The starting design is a 78-residue minibinder that lies against peptide chain release factor 2 from Planctomycetia, mainly through its second helix.

Target sequence: MPSPSRSSSIPAVALDEQALIQECDVKFTRRGGPGGQHRNKVSSAVVLKHRPTGVTAEASERRSQAENRSVAVARLRVELAIQVREEVEAFVVPLVRQYGGSQFRVAIGNEVYPVILADVLNRTLANEGDVATAAEFWCTTASQIVRFLRQEPQALATVNQAREKAGRHRLK

Starting binder sequence: GLALPAELAQELVDNPGNFSLAELKFYTRMATSTYEDHEKEKAKHGKGSESKEERKNAKALKAHIKKLKAIIAELEAQ

Co-folded model of the target and the binder:
Amino acid sequence: MPSPSRSSSIPAVALDEQALIQECDVKFTRRGGPGGQHRNKVSSAVVLKHRPTGVTAEASERRSQAENRSVAVARLRVELAIQVREEVEAFVVPLVRQYGGSQFRVAIGNEVYPVILADVLNRTLANEGDVATAAEFWCTTASQIVRFLRQEPQALATVNQAREKAGRHRLK
Amino acid sequence: GLALPAELAQELVDNPGNFSLAELKFYTRMATSTYEDHEKEKAKHGKGSESKEERKNAKALKAHIKKLKAIIAELEAQ
């Protein structure tokens, strides 16, 4: 009998905003480029550093700190999915029929997106960048997995780095 | 069309013991976000933009969210 994992390890990509922020160092900074945009110095930019992993994300393009915080959290979840290999299978198994299939359509704005991305990357990176295992699990095709990865160019780039290291052709 | 289908929402309500508390909270949060996005799109485009079937599905999703929140509250009260 598998032990319940209810409170022992909730993957960071699945945490709600408050819970994830509690694991972060939060910094409020001025938006703008280097070297002298003094008139654009509004302390509405948000920088998050996830303490357990060191992964960072930031947002500055919204007018309010609260809006930037929400954007930074969404970006942080994506960065965690890309940079950190966390087990997320328990969260994605109930979703296979909903998001799986030949179309494999998951909107970037959906809160489930970074959890699914983490699972796809776990399976793909464990196999030298070969997407076949992820395609099989999600009941879809390799080309649909590639299209899914293309929605986040950093994710596709990470897969391509693993493929190049293994002597495989880059995915388009 | 709503992103979280009634089948998953109903399974969470009917068989909550098949899910951890963390899973119930995650899916309930996702369902809530989906419902709120639907309501925002309806308000943005006026009340005539929602089909009869979409209205029925939204009402069902709202009811499931209410049941899921009650289940979570009961589990957290232990």

On binder helix 2, Phe26, Tyr27 and Met30 cover a hydrophobic patch formed by target Ala14, Phe91, Pro94, Val112 and Val115, while binder Arg29 pairs with target Glu111. From helix 1, binder Leu8 meets target Pro94. All structures and binding outcomes here are computed predictions, with no affinity experiments behind them.

Problem: Will p.Glu23Trp let the binder engage the target more strongly?

Solution: No, less strongly, by prediction. Glu23, on binder helix 2, rests against target Phe91. Tryptophan adds target Pro4, Pro94 and a hydrogen bond to the Phe91 backbone, but the binder shifts, suggesting that the bulky ring does not fit the original arrangement. The starting design remains the current lead.

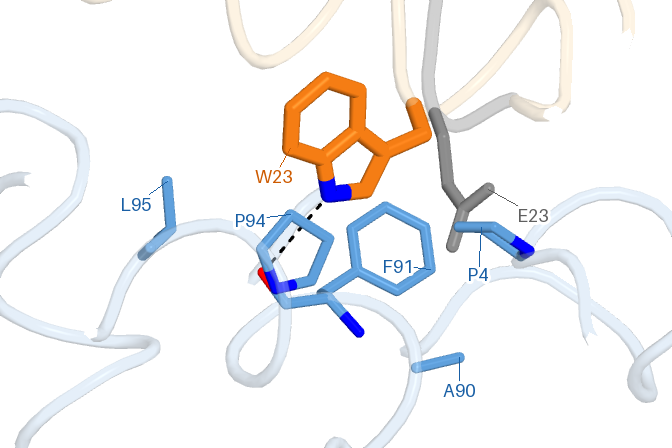
The p.Glu23Trp site, with the old side chain gray, the new one orange, and target residues including Pro4, Phe91 and Pro94 blue. Here and below, any dashes link polar atoms that lie close in one sampled model; some don't hold up in repeat predictions, and the text doesn't count them.

Problem: Does the binder bind worse after p.Phe19Tyr than the current lead does?

Solution: No, it is predicted to bind better. Phe19, in a binder loop, only grazes target Arg6, and tyrosine makes no lasting contact, so the contacts do not explain the gain. This mutant becomes the current lead.

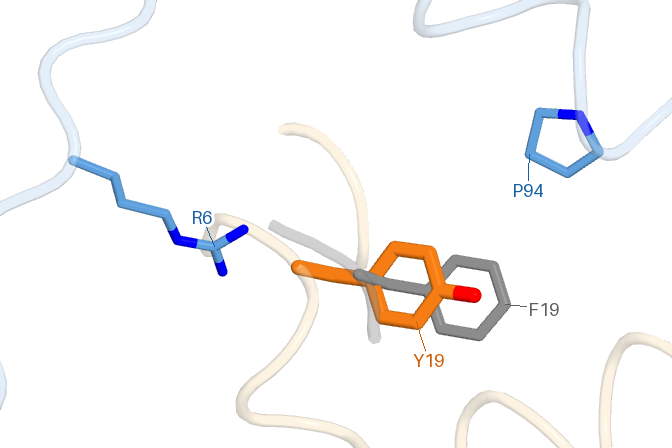
The p.Phe19Tyr site with target Arg6 and Pro94.

Problem: Is the effect of p.Leu4Val on interface affinity enhancing, neutral or detrimental?

Solution: Enhancing, as modelled. On binder helix 1, leucine touches target Arg97, whereas valine meets both Arg97 and Gln98. The shorter, branched side chain may sit more snugly against this target helix. The mutation joins p.Phe19Tyr in the current lead.

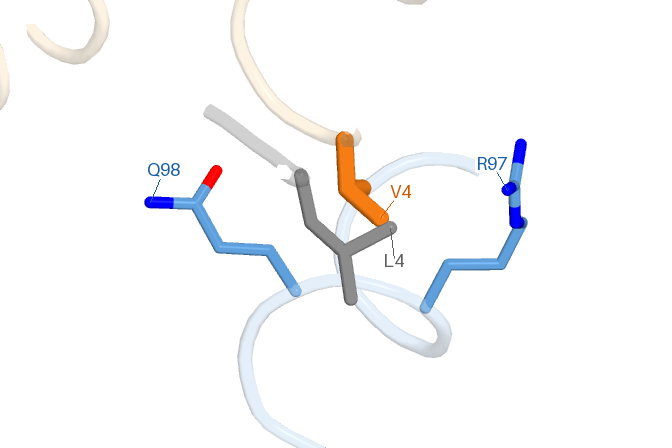
The p.Leu4Val site with target Arg97 and Gln98.

Problem: Does p.Glu23His weaken the interaction between binder and target?

Solution: No, the predicted interaction is essentially unaffected. Histidine keeps glutamate's contact with target Phe91 and adds Ala90, so the negative charge seems dispensable. The current lead keeps Glu23.

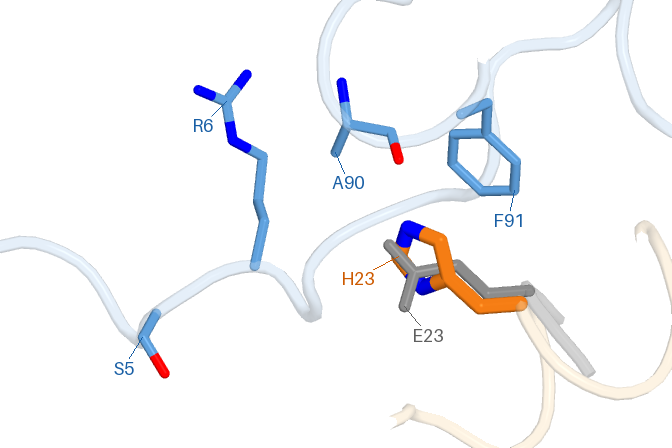
The p.Glu23His site with target Ala90 and Phe91.

Problem: Will p.Tyr27Trp give the binder a stronger hold on the target?

Solution: No, a weaker hold is predicted. In the current lead, Tyr27 on helix 2 lies against target Phe91 and Pro94 and hydrogen-bonds to the Ala90 backbone. Tryptophan keeps the packing and adds target Leu95 but loses that bond, which may matter more than extra surface. Tyrosine stays.

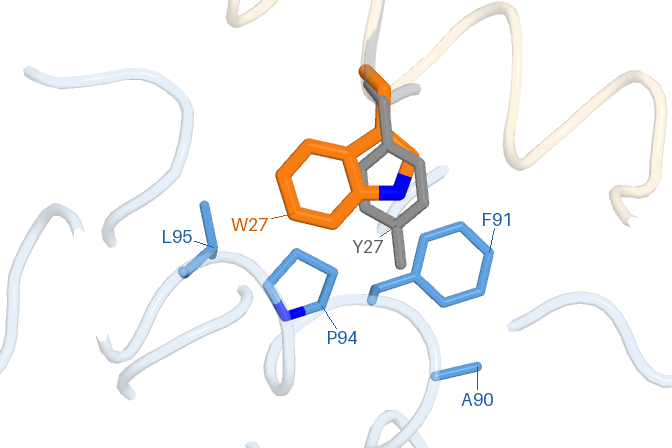
The p.Tyr27Trp site with target Ala90, Phe91, Pro94 and Leu95.

Problem: Is a mutant carrying p.Leu8Phe and p.Met30Lys a worse binder than the current lead?

Solution: Yes, it is predicted to bind far worse. Binder Leu8 brushes target Pro94 and binder Met30 covers target Val112, but the mutant cannot be placed reliably, so its contacts are unknown. A charge beside valine is plausibly costly, although the two effects cannot be separated. Neither mutation is kept.

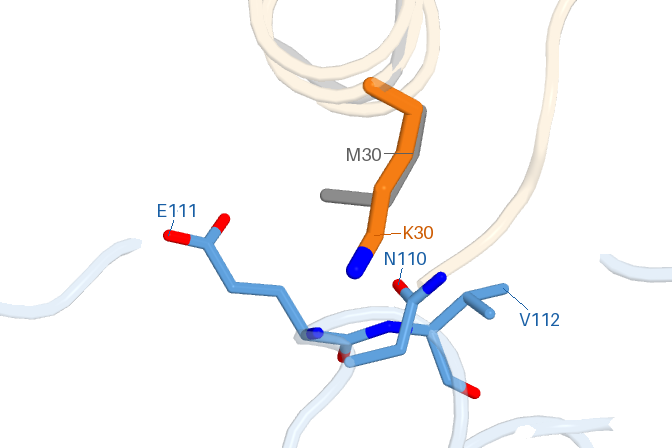
The p.Met30Lys site, with the mutant laid onto the current lead's pose beside target Asn110, Glu111 and Val112.

Problem: How would you classify p.Glu7Arg with p.Phe26Lys: enhancing, neutral or detrimental?

Solution: Strongly detrimental to computed affinity. Glu7, on binder helix 1, forms a salt bridge with target Arg97, and binder Phe26 nestles among target Ala14, Phe91, Leu95 and Val115. The mutant docks differently, with Arg7 on target Leu95 and Lys26 just reaching target Gln22. Charge repulsion and lost hydrophobic packing could both contribute. The pair is dropped.

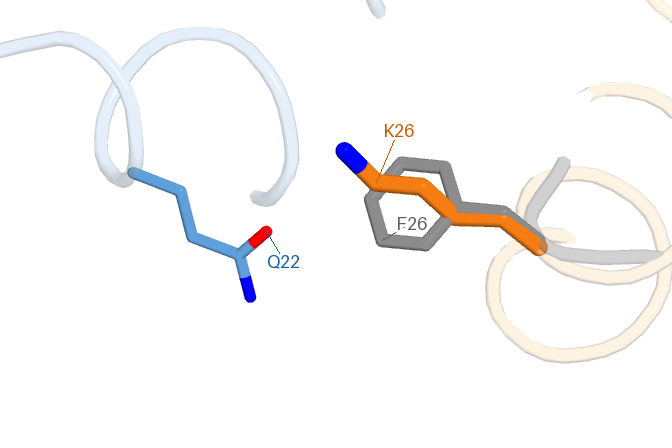
The p.Phe26Lys site with target Gln22, the old binder laid onto the new pose.

Problem: Does p.Phe26Leu loosen the interaction?

Solution: No, modelled binding is about the same. Leucine retains target Ala14 and Phe91 but loses Leu95 and Val115. Elsewhere, binder Leu8 gains target Arg97 and binder Met30 gains target Gln98, while binder Tyr27 leaves target Phe91. A smaller hydrophobic residue appears tolerable as other contacts adjust. The current lead keeps Phe26.

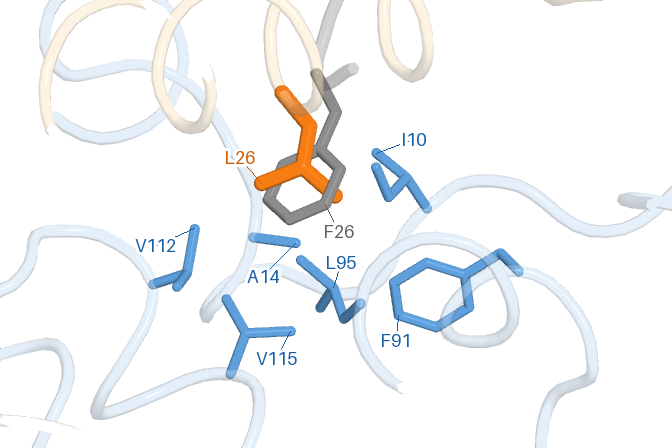
The p.Phe26Leu site with target Ala14, Phe91, Leu95 and Val115.

Problem: Will p.Tyr27Ala let the binder engage more strongly?

Solution: No, less strongly, in the prediction. Alanine gives up the ring packing and the bond to target Ala90, only skimming Val93 and Leu95. The binder shifts, gaining contacts through its Leu8 and Leu12 while its Val4 and Glu7 lose target Arg97. Tyrosine, which is retained, seems to help set the binder's position.

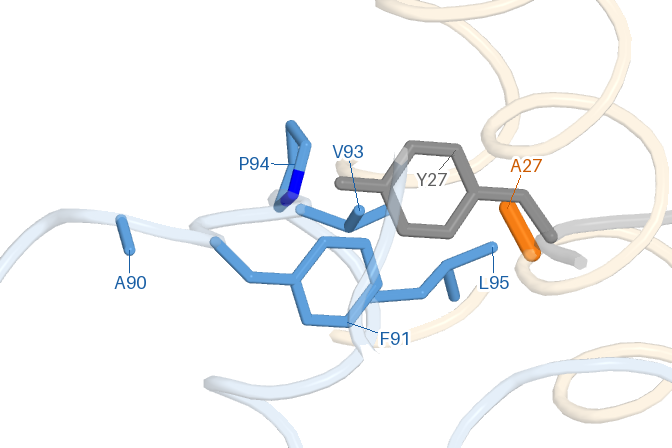
The p.Tyr27Ala site with target Ala90, Phe91, Val93, Pro94 and Leu95.

Problem: Does p.Lys25Asn make a worse binder than the current lead?

Solution: No, it is expected to bind about the same. Lys25, on binder helix 2, forms a salt bridge with target Asp16, whereas asparagine finds no stable partner. The bridge apparently adds little, perhaps because water competes for both charges. Lys25 stays.

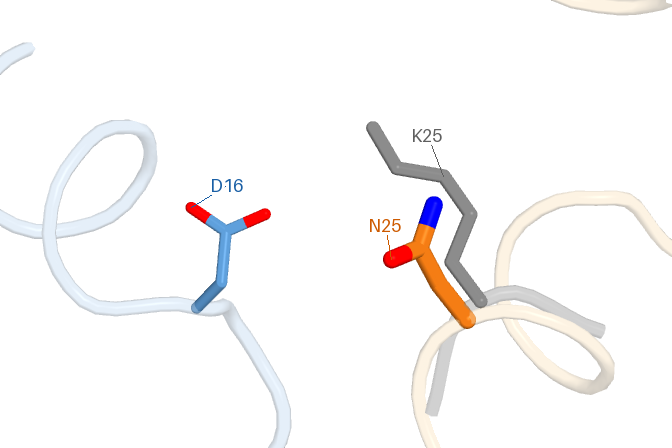
The p.Lys25Asn site with target Asp16.

Problem: Is p.Tyr19Arg enhancing, neutral or detrimental for affinity?

Solution: Neutral, as computed. The binder's loop tyrosine has no persistent target contact, while arginine hydrogen-bonds to the backbone of target Ala90. The cost of ordering a flexible side chain may offset that bond. Tyr19 stays.

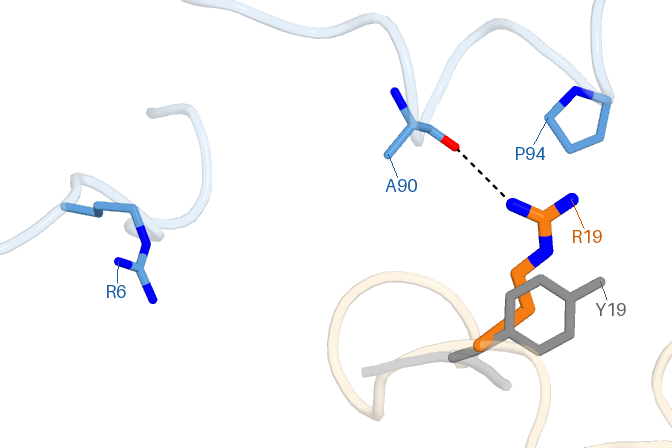
The p.Tyr19Arg site with target Arg6, Ala90 and Pro94.

Problem: Do p.Met30Phe and p.Thr34Val together weaken the interaction?

Solution: No, the predicted interaction tightens. On binder helix 2, Met30 touches only target Val112, whereas phenylalanine also reaches Leu95, Gln98 and Tyr99. One turn along, valine replaces threonine's hydrogen bond to target Gln98 with packing. That glutamine gains a bond to the binder's Gly1 backbone and loses binder Pro5, and binder Ser33 meets target Glu111. Broader hydrophobic coverage probably helps, though neither mutation can be credited alone. Both enter the current lead.

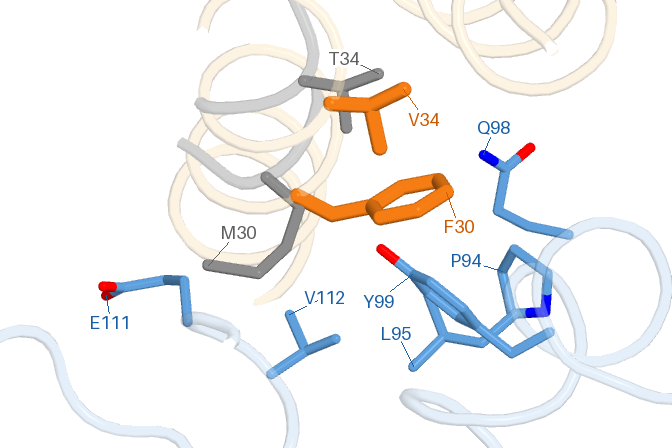
The p.Met30Phe and p.Thr34Val sites with target Leu95, Gln98, Tyr99 and Val112.

Problem: Will p.Leu8Asn with p.Val34Asn make the binder engage more strongly?

Solution: No, far less strongly, by prediction. Binder position 8 trades a faint contact with target Pro94 for one with Leu95, and position 34 lets go of target Gln98. The binder shifts, and its Gly1 and Val4 lose their contacts too. Polar amides may suit these sites poorly, though their shares of the loss are unknown. Neither is kept.

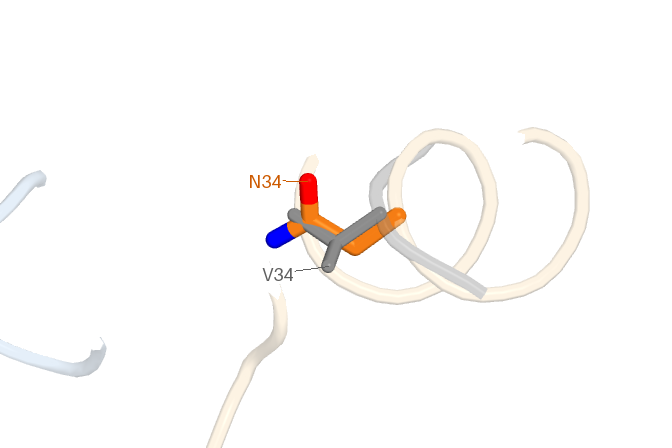
The p.Val34Asn site, with the old binder laid onto the new pose and no target residue near enough to draw.

Problem: Is the p.Val4His mutant a worse binder than the current lead?

Solution: Yes, its computed binding is far worse. Histidine keeps target Arg97 and even hydrogen-bonds to it, but loses valine's contact with Gln98. Binder Gly1 and Ser33 also part from target Gln98 and Glu111, respectively. Since valine outperforms leucine too, the site seems to prefer a compact side chain. Val4 stays.

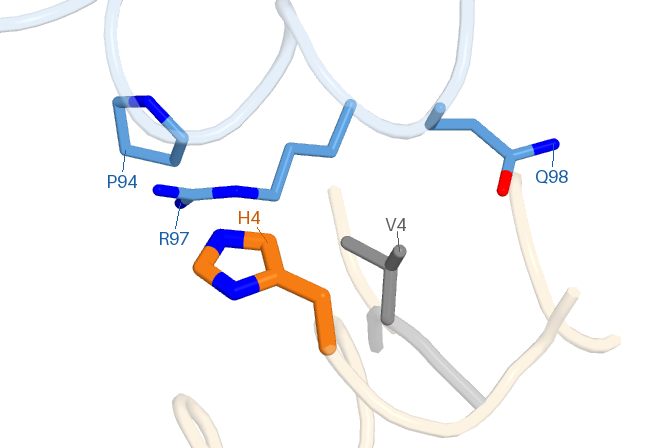
The p.Val4His site with target Pro94, Arg97 and Gln98.

Problem: Which describes the effect of p.Leu8Met on affinity: enhancing, neutral or detrimental?

Solution: Detrimental, as modelled. Binder Leu8 makes only glancing contact with target Pro94, and methionine makes none that lasts. So small a difference does not readily explain the loss. Leu8 stays.

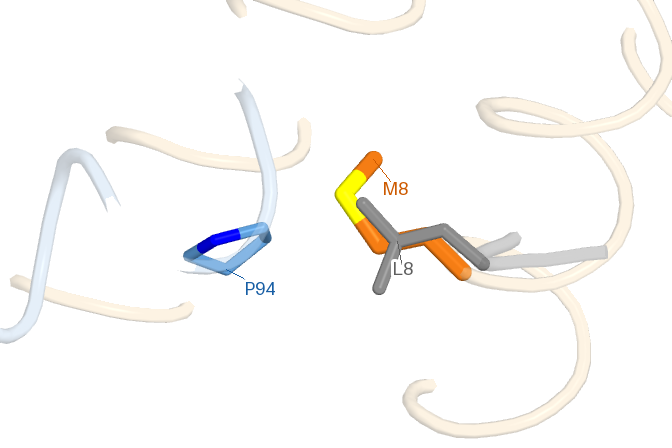
The p.Leu8Met site with target Pro94.

Problem: Does combining p.Lys25Tyr and p.Tyr27Leu weaken the interaction?

Solution: Yes, it greatly weakens the predicted interaction. Binder Tyr25 cannot form the salt bridge to target Asp16, and binder Leu27 keeps target Pro94 but loses Phe91 and the Ala90 bond. The binder's Gly1 and Ser33 lose contacts, while its Pro5 and Leu8 gain some. The other position 27 mutants suggest that losing Tyr27 contributes, but this pair does not isolate it. Both mutations are dropped.

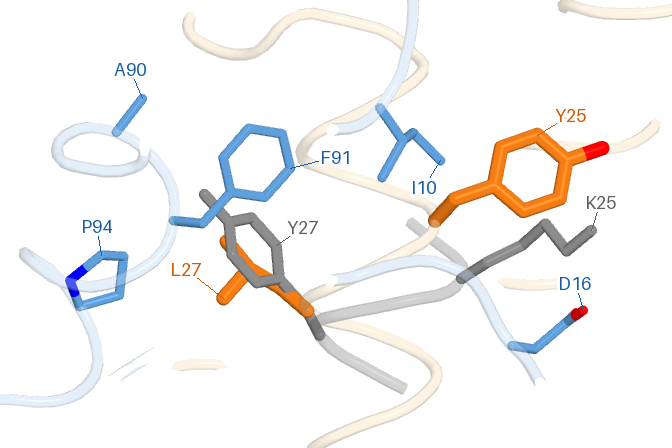
The p.Lys25Tyr and p.Tyr27Leu sites with target Asp16, Ala90, Phe91 and Pro94.

Problem: Will p.Glu23Lys strengthen the binder's hold?

Solution: No, the expected hold is about as strong. Like histidine, lysine keeps target Phe91 and adds Ala90. With either charge tolerated, bulk seems the likelier reason that tryptophan fares poorly here. Glu23 stays.

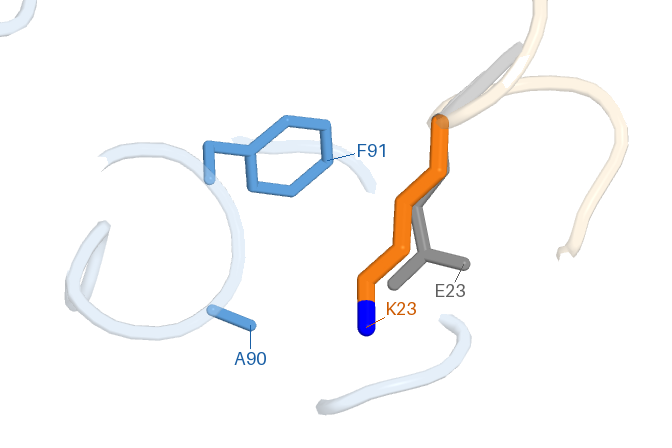
The p.Glu23Lys site with target Ala90 and Phe91.

Problem: Does the binder bind worse after p.Lys25Gln than the current lead does?

Solution: No, predicted binding is about the same. Glutamine touches target Asp16 without lysine's salt bridge, and binder Arg29 takes up a bridge to that aspartate. As with asparagine, the charge at position 25 appears optional. The current lead is unchanged.

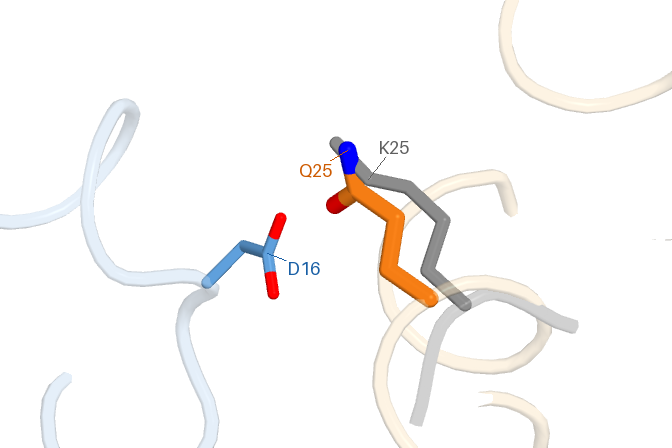
The p.Lys25Gln site with target Asp16.

The best design overall carries p.Leu4Val, p.Phe19Tyr, p.Met30Phe and p.Thr34Val. It is predicted to bind far better than the starting design, with a confidently modelled interface.

Final binder sequence: GLAVPAELAQELVDNPGNYSLAELKFYTRFATSVYEDHEKEKAKHGKGSESKEERKNAKALKAHIKKLKAIIAELEAQ

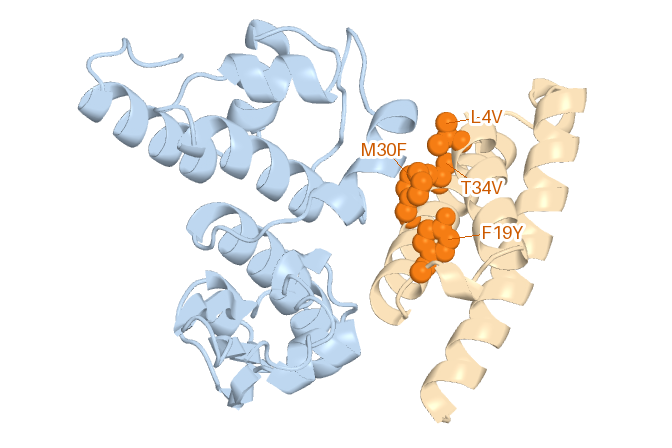
The whole final complex, with the target pale blue, the binder pale orange and side chains that differ from the start as orange spheres.

Against this target, the predictions favor a binder helix with a hydrophobic face. Phenylalanine or leucine at binder position 26 covers target Ala14 and Phe91. Tyrosine at 27 combines packing on target Phe91 and Pro94 with a hydrogen bond to the target backbone, and binder Phe30 and Val34 together extend the face over target Leu95, Gln98, Tyr99 and Val112. On helix 1, compact Val4 is favored against target Arg97 and Gln98. The best design also keeps salt bridges from its Glu7 to target Arg97 and its Arg29 to target Glu111, though neither is tested alone.

Binder positions 23 and 25 accept several polar side chains, and tyrosine or arginine serves at 19. The predictions argue against replacing binder Tyr27 and against tryptophan at 23, histidine at 4 or methionine at 8. On the less certain evidence of paired mutations, they also disfavor lysine at 26 or 30 and asparagine at 34, where the best design presents nonpolar side chains to the target.